Mutations in a minibinder against UPF0235 protein CEP68_08655

The surface covered by the binder was made of helices and adjoining loops on UPF0235 protein CEP68_08655, from Alphaproteobacteria. It mixed nonpolar side chains with glycines, serines and charged groups. The starting design was a helical minibinder of 63 residues.

Target sequence: MANLPIRLQPGAAADRIDGWATDAEGRPVLKVRVRARPIEGEANDALIRLLAKSLGVPKSSISVGRGGQSRSKMIVVQGLDDEELRSRLVDGLSGD

Starting binder sequence: QNYYSGFAKYPPEIQKEILEMGLLIQKKAKKDPKLQAEYIAFYDKVDDKDMYKGMKEFVKKIQ

Predicted structure:
């Protein structure tokens, strides 16, 4: 099981993983934008669809652990460890 | 909506196979926008209990 800290920007012009950044406490966070409005159910669904595509994992392997109603979220991916998740994320962001 | 329950019900070996097929598809789809669109459409339609069978069929199509 792997954990992925997310900073989500809803209401954007596109669904995109922006890349790694640092939160206010200096911790790594993955910045993600989605077109869905900042309505919890819509934004979470869009986030899960985007991550599933980018990681090559089923949507049902992804859950929102902590921060389900917050733009700062902890995503949990079943079946991967943290190293495997990070490897897939790099592959998903690369153009080629 | 039922994202949390379907995958977890598969045995661990089958979960591993599903994730490996997903990785294969992702790697091929990087350079193939048509395949990427087909993969997204597949994920939008597939039921969790048919996921393993559906993924095997999808991988067979792209090999």
């Amino acid at each position: 099981m792997a954990n992925l800290p997310i900073r989500l920007q809803p209401g954007a012009a596109a669904d995109r993983i922006d890349g790694w950044a640092t939160d206010a406490e200096g911790r790594p966070v993955l910045k993600v934008r989605v077109r869905a409005r900042p309505i919890e159910g819509e934004a979470n669904d869009a986030l899960i669809r985007l991550l599933a595509k980018s990681l090559g994992v089923p949507k049902s392997s992804i859950s929102v652990g902590r921060g389900g109603q917050s733009r700062s979220k902890m995503i949990v991916v079943q079946g991967l460890d943290d190293e495997e998740l990070r490897s897939r994320l790099v592959d998903g962001l690369s153009g080629d | 909506q039922n994202y949390y329950s379907g995958f977890a019900k598969y045995p661990p070996e089958i979960q591993k196979e599903i994730l490996e097929m997903g990785l294969l598809i992702q790697k091929k789809a990087k350079k193939d926008p048509k395949l990427q669109a087909e993969y997204i459409a597949f994920y939008d339609k597939v039921d969790d209990k048919d996921m393993y069978k559906g993924m095997k069929e999808f991988v067979k199509k792209i090999q």

All structures and effects on binding were computed, not measured. Each variant carried mutations in the binder and was compared with the baseline, the best design up to that point.

The first variant was F7R/E20V/Y43R. Loop residue F7 had rested against target P58, S60, S61 and Q78, while E20 in helix 1 had grazed target R88. Y43 in helix 2 had contacted target A52, V57 and P58 and hydrogen bonded to the V57 backbone. This variant was predicted to be a far weaker binder than the baseline. It could not be placed reliably on the target. Exchanging aromatic rings for charges around target P58 may have been costly, although no mutation was isolated.

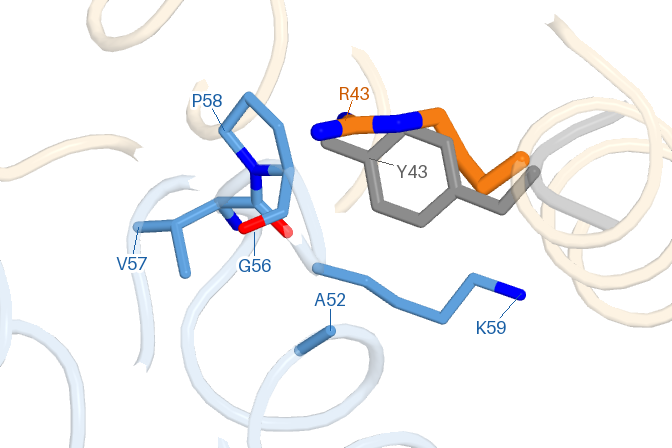
Y43R laid onto the earlier pose near target A52, V57 and P58, with the old side chain in gray, the new one in orange and target residues in blue. These views use one predicted model apiece and draw its polar contacts as dashes; only those that persist from model to model count as bonds in the text.

Y4Q replaced a loop tyrosine that had leaned on target S63. With this mutation, binding would probably have been about the same. Q4 made no lasting contact, while binder K27 gained a salt bridge to target D91. The ring's contact with S63 seemed dispensable.

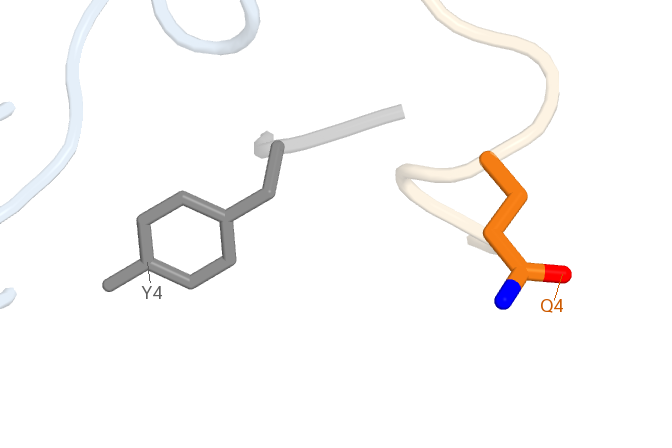
Y4Q with the old binder laid onto the new pose and no target residue near enough to draw.

L19W changed a helix 1 leucine that had fitted against target V57, G79 and L80, its backbone hydrogen bonding to target R88. As a result, much of the predicted affinity was lost. No dependable bound arrangement emerged, perhaps because the bulky indole could not fit where the leucine had.

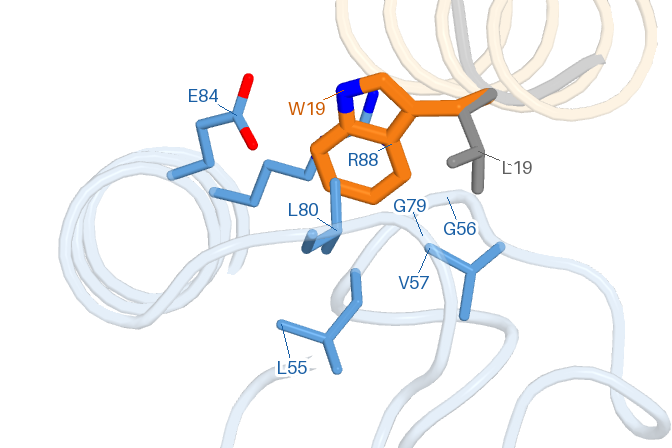
L19W laid onto the earlier pose, with target V57, G79, L80 and R88.

Y3E put an acid in place of a loop tyrosine that had only brushed target S60, S61 and I62. With it included, the binder was expected to track the baseline closely. E3 had no persistent partner, suggesting that this position contributed little in the starting pose.

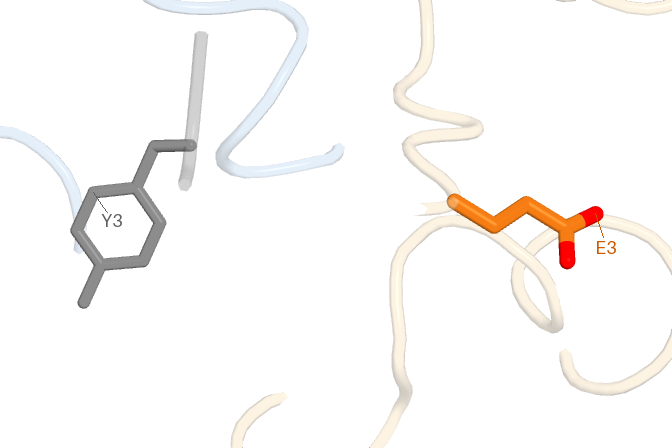
Y3E with the old binder laid onto the new pose and no target residue within drawing range.

G22Y added a ring in helix 1, where glycine had lightly touched target G56 and R88. The variant was modelled as a far weaker binder than the baseline. Its position on the target was uncertain. Glycine lets a helix approach a surface closely, and tyrosine probably obstructed that approach.

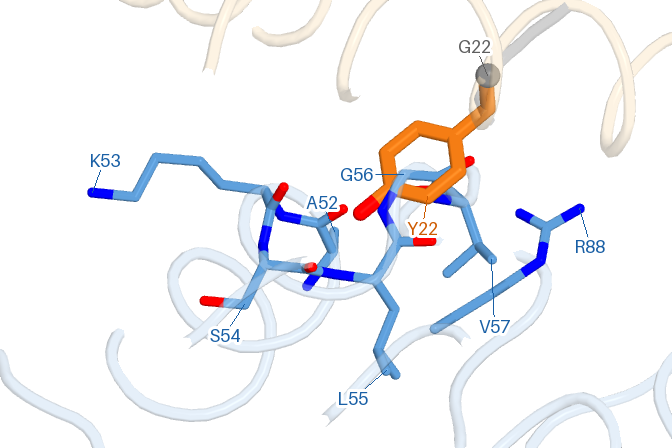
G22Y laid onto the earlier pose, with target A52 through V57 and R88.

Y4H exchanged the tyrosine beside target S63 for a smaller, more polar ring. Had it been adopted, binding was predicted to be essentially untouched. H4 held no stable contact, which again suggested that the starting design could do without the one at target S63.

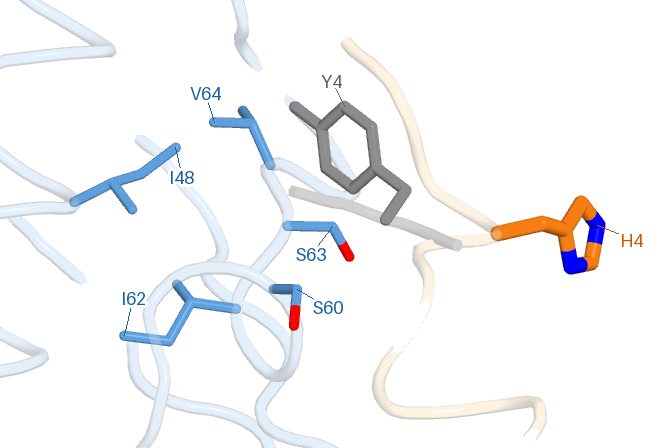
Y4H with target I48, S60, I62, S63 and V64.

I40F altered a helix 2 isoleucine that had lain against target K53. The result was a large gain in predicted affinity, and this variant became the baseline. F40 still lay against K53. Binder Y43 gained contact with target G56, the backbone of binder D44 hydrogen bonded to target K59, and binder D47 bonded to the K59 backbone. Hydrogen bonds from binder Y43 to the target V57 backbone and from binder D48 to target S60 were lost. A flat ring can cover the hydrocarbon stem of a lysine, and here it may also have seated the helix better.

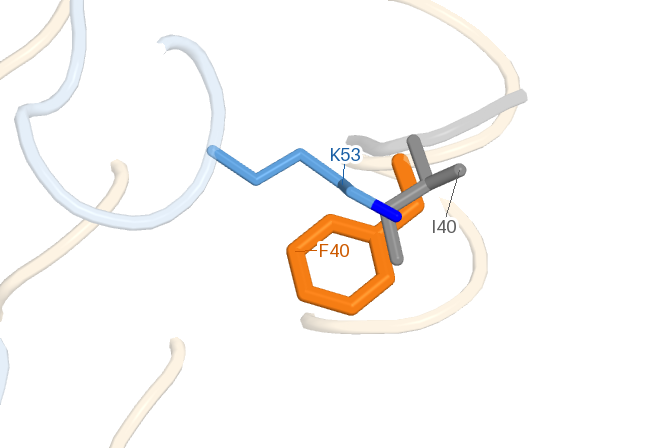
I40F beside target K53.

L19F, made with F40 in place, introduced a ring where leucine had met target V57, G79 and L80. As long as it was included, the binder was expected to fall far short of the baseline. No reliable complex was obtained. As with tryptophan, a rigid aromatic group seemed a poor match for this site.

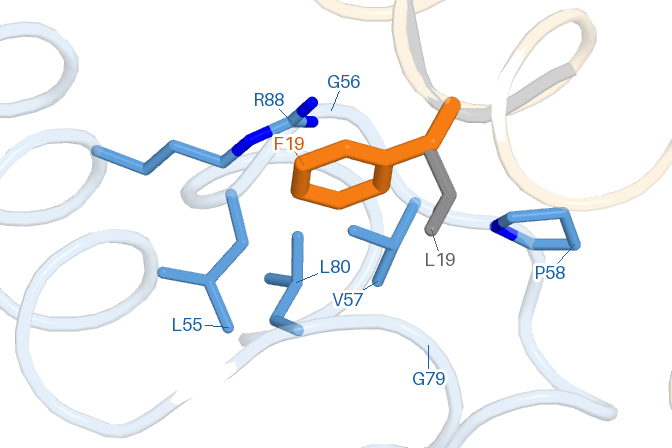
L19F laid onto the earlier pose, with target V57, G79, L80 and R88.

Q26E changed a helix 1 glutamine that had hydrogen bonded to the backbone of target S54. The variant was computed to be a far weaker binder than the baseline, and its placement was unresolved. Glutamine can donate a hydrogen bond to a backbone carbonyl, whereas charged glutamate cannot, which could explain so large an effect from so similar a shape.

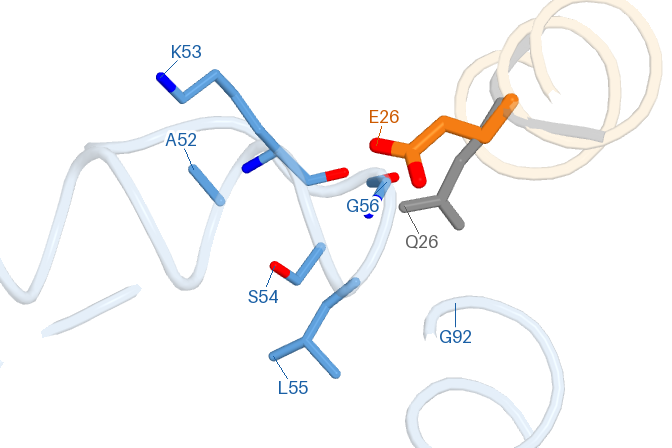
Q26E laid onto the earlier pose, with target K53, S54, L55 and G56.

F7N put a small amide in place of the ring that had covered target P58, S60, S61 and Q78. If it were made, binding would be severely compromised, according to the prediction. No convincing bound pose remained. Aromatic rings stack well on proline, and asparagine probably could not supply that surface.

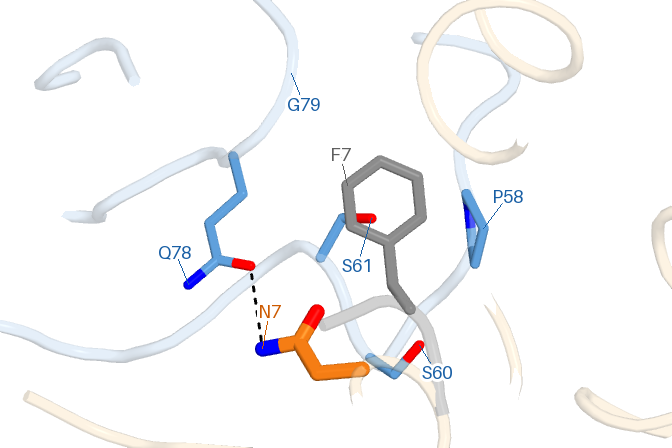
F7N with target P58, S60, S61, Q78 and G79.

I18M/D44E/D47P changed helix 1, helix 2 and the following loop. I18 had touched target P58, the D44 backbone had hydrogen bonded to target K59, and D47 had contacted and hydrogen bonded to target K59 and S60. As a result of these mutations, predicted affinity dropped sharply. The binder had no well-defined position. Proline may have removed polar contacts and strained the loop, but its effect could not be separated from the others.

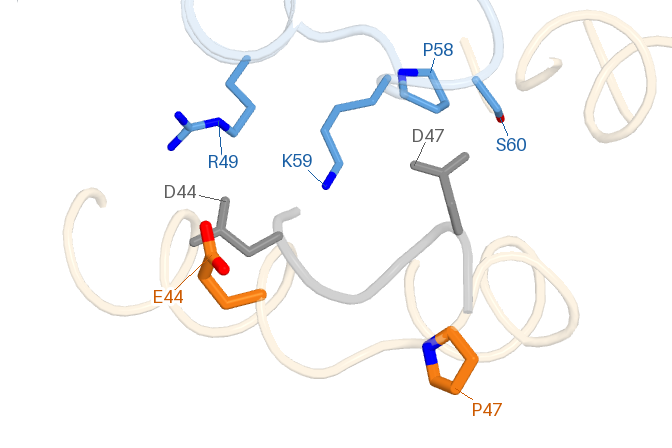
D47P and D44E laid onto the earlier pose, with target R49, P58, K59 and S60.

Y39K/A41K/M55S came next. Y39 in helix 2 had skimmed target A52, K53 and G56, while A41 in the same helix and M55 in helix 3 had made no regular contact. With these mutations included, the binder was expected to outbind the baseline, and they were carried forward alongside I40F. K39 hydrogen bonded to the target K53 backbone, whereas binder K41 and S55 had no consistent partner. Binder Q26 gained a hydrogen bond to the target R88 backbone, binder Y43 reached target K53, and binder D44 formed a salt bridge with target R49. Binder K30 lost its bond to the target D91 backbone and its contact with target G95, and binder D47 lost its bond to the target K59 backbone. The new polar contacts plausibly outweighed these losses, though no single mutation could be credited.

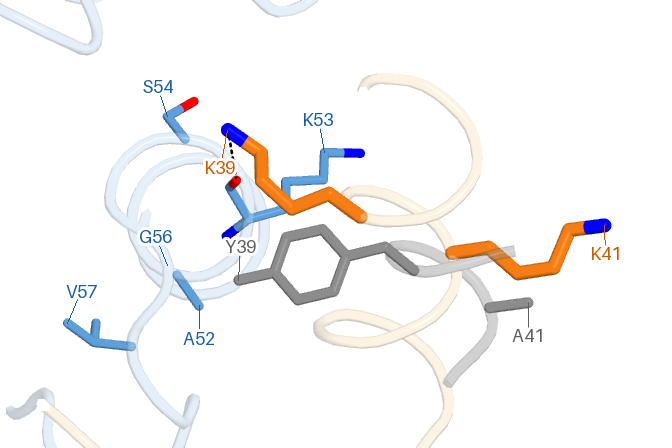
Y39K and A41K with target A52, K53, S54, G56 and V57.

L19A shortened the leucine lying against target V57, G79 and L80. This variant was predicted to be a far weaker binder than the new baseline. It could not be positioned with confidence. Alanine probably left empty a space that the aromatic residues had fitted poorly.

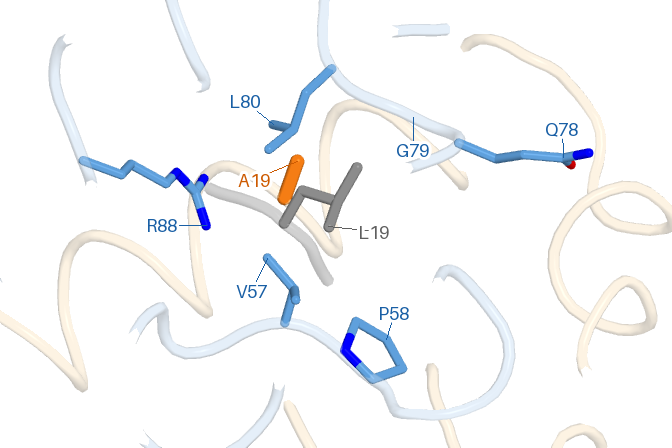
L19A with target V57, G79, L80 and R88.

L19N gave the same site, between target V57, G79 and L80, a polar side chain near leucine's size. Had it been adopted, binding was predicted to suffer greatly. N19 retained the contact with target L80 and the backbone bond to target R88, and hydrogen bonded to the target G79 backbone, but no longer met V57. Binder F7 gained contact with target G79, while binder Y4 lost the contacts with target D45 and I48 that it had in this baseline. Taken together, the substitutions suggested that position 19 needed both leucine's shape and its nonpolar character.

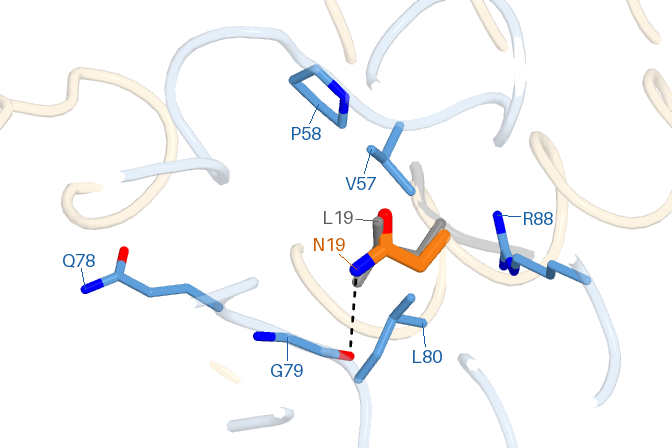
L19N with target V57, G79, L80 and R88.

Q26I/K39Y/F40D altered helices 1 and 2. Q26 had hydrogen bonded to the backbones of target S54 and R88 and touched target L55 and R88. K39 had bonded to the backbone of target K53, the residue against which F40 lay. As a result of these changes, predicted affinity was lost. I26 touched target L55 and G56 without hydrogen bonding, Y39 kept the backbone bond, and both Y39 and D40 contacted K53. Binder Y43 traded target G56 for A52 and a bond to the V57 backbone, and binder D44 switched its salt bridge from target R49 to K53. Losing the amide at 26 or the ring at 40 could each have contributed.

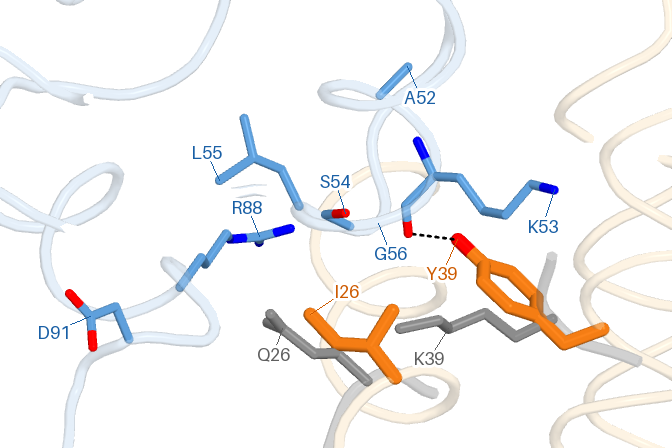
Q26I and K39Y with target K53, S54, L55, G56 and R88.

Y4W enlarged a tyrosine that now hydrogen bonded to target D45 and lay among target D45, I48, K59 and S60. With it included, the binder was expected to underperform the baseline. W4 made no sustained contact, although binder K30 regained target G95. Y4 had been replaceable in the starting design, but its hydroxyl and fit appeared to matter once it faced target D45.

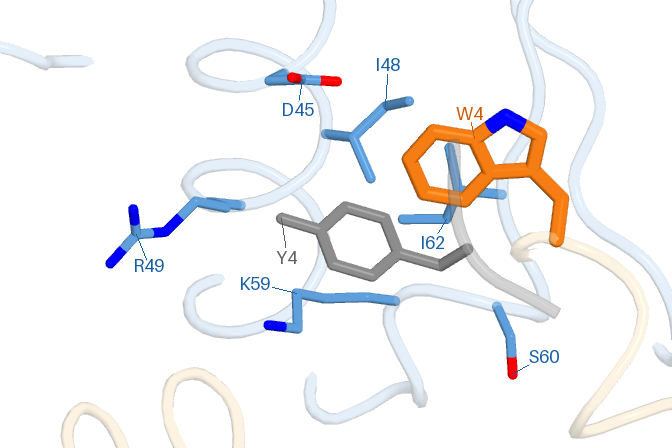
Y4W with target D45, I48, K59 and S60.

A8H replaced a loop alanine in marginal contact with target Q78. The variant was about the same as the baseline in predicted binding and was not carried forward. H8 settled against Q78 and binder Y3 reached target V64. The contacts did not explain why these additions brought no benefit.

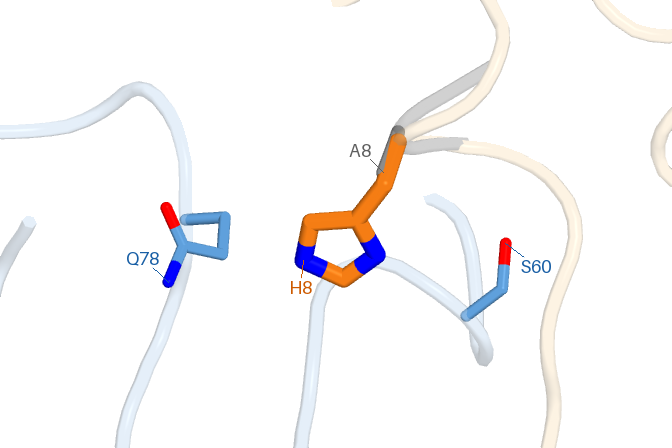
A8H with target S60 and Q78.

In F7H/E20D/D48K, the original F7 had covered target P58, S60, S61 and Q78, E20 had grazed target R88, and D48 in helix 3 had hydrogen bonded to target S60 in this baseline. If these mutations were made, binding was expected to be badly compromised. No trustworthy pose was found. Loss of the phenylalanine was a plausible cause, given F7N, but the charge reversal at 48 or the shorter acid at 20 may have added to it.

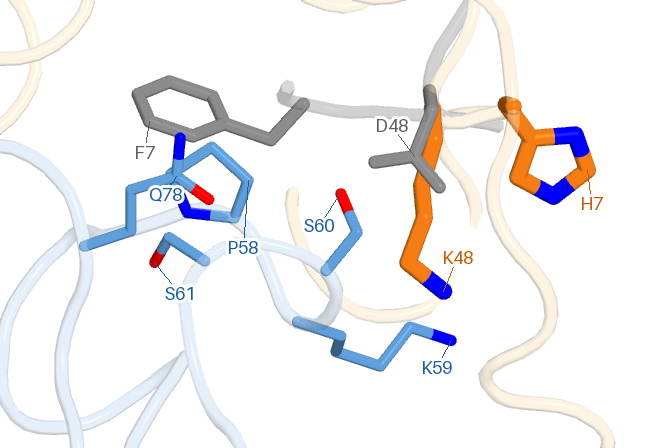
F7H and D48K laid onto the earlier pose, with target P58, K59, S60, S61 and Q78.

Q15L/K30S/D44E changed helix 1 residues Q15 and K30, which had just reached target Q78 and D91, respectively. D44 had formed a salt bridge with target R49 and bonded through its backbone to target K59. As a result, computed affinity fell. The pose shifted, with L15 against target Q78 and S30 making no lasting contact. E44 kept the backbone bond but paired with target K53 instead of R49, and binder Y4 lost its contacts with target D45 and I48. The longer acid may have encouraged this shift, but it was never tested alone.

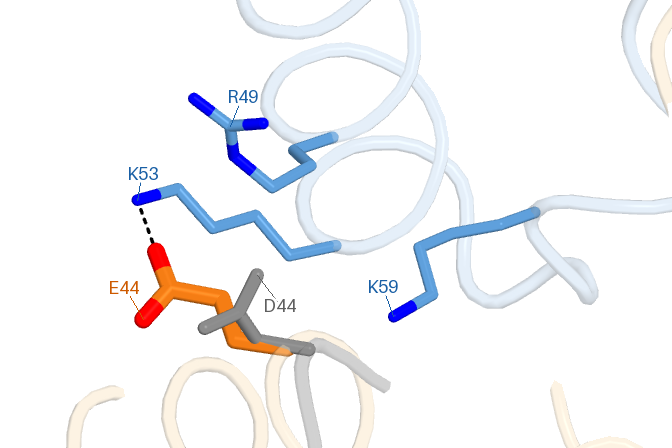
D44E with target R49, K53 and K59.

The best design overall was Y39K/I40F/A41K/M55S. It was predicted to bind far better than the starting design, and its interface was modelled with confidence.

Final binder sequence: QNYYSGFAKYPPEIQKEILEMGLLIQKKAKKDPKLQAEKFKFYDKVDDKDMYKGSKEFVKKIQ

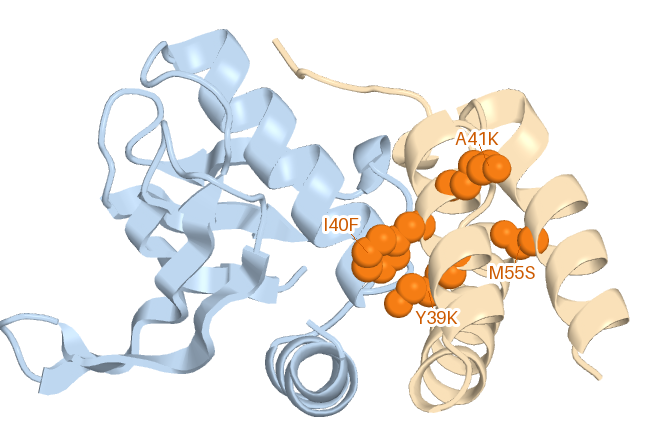
The whole final complex, with the target in pale blue, the binder in pale orange and side chains that differ from the start as orange spheres.

Against this target, the predictions favored closely fitted nonpolar side chains bordered by hydrogen bonds to the target backbone. Single mutations gave the clearest support to binder F7 over target P58, binder L19 against target V57, G79 and L80, and binder F40 along target K53. They also supported keeping glycine at binder position 22 and a hydrogen bond donor, glutamine, at 26 near the target S54 backbone. Binder Y4 was preferred to tryptophan once it reached target D45.

Support was less direct for binder K39 at the target K53 backbone, binder Y43 over target G56 and V57, and binder D44 paired with target R49, since these changed only in combinations. Binder I18 and M51 beside target P58, binder D48 at target S60, and binder Y3 against target N44 and I48 completed the modelled interface, though the value of those contacts was not isolated. The predictions favored avoiding aromatic, tiny or polar replacements at binder position 19, bulk at 22, an acid at 26 and polar replacements at 7.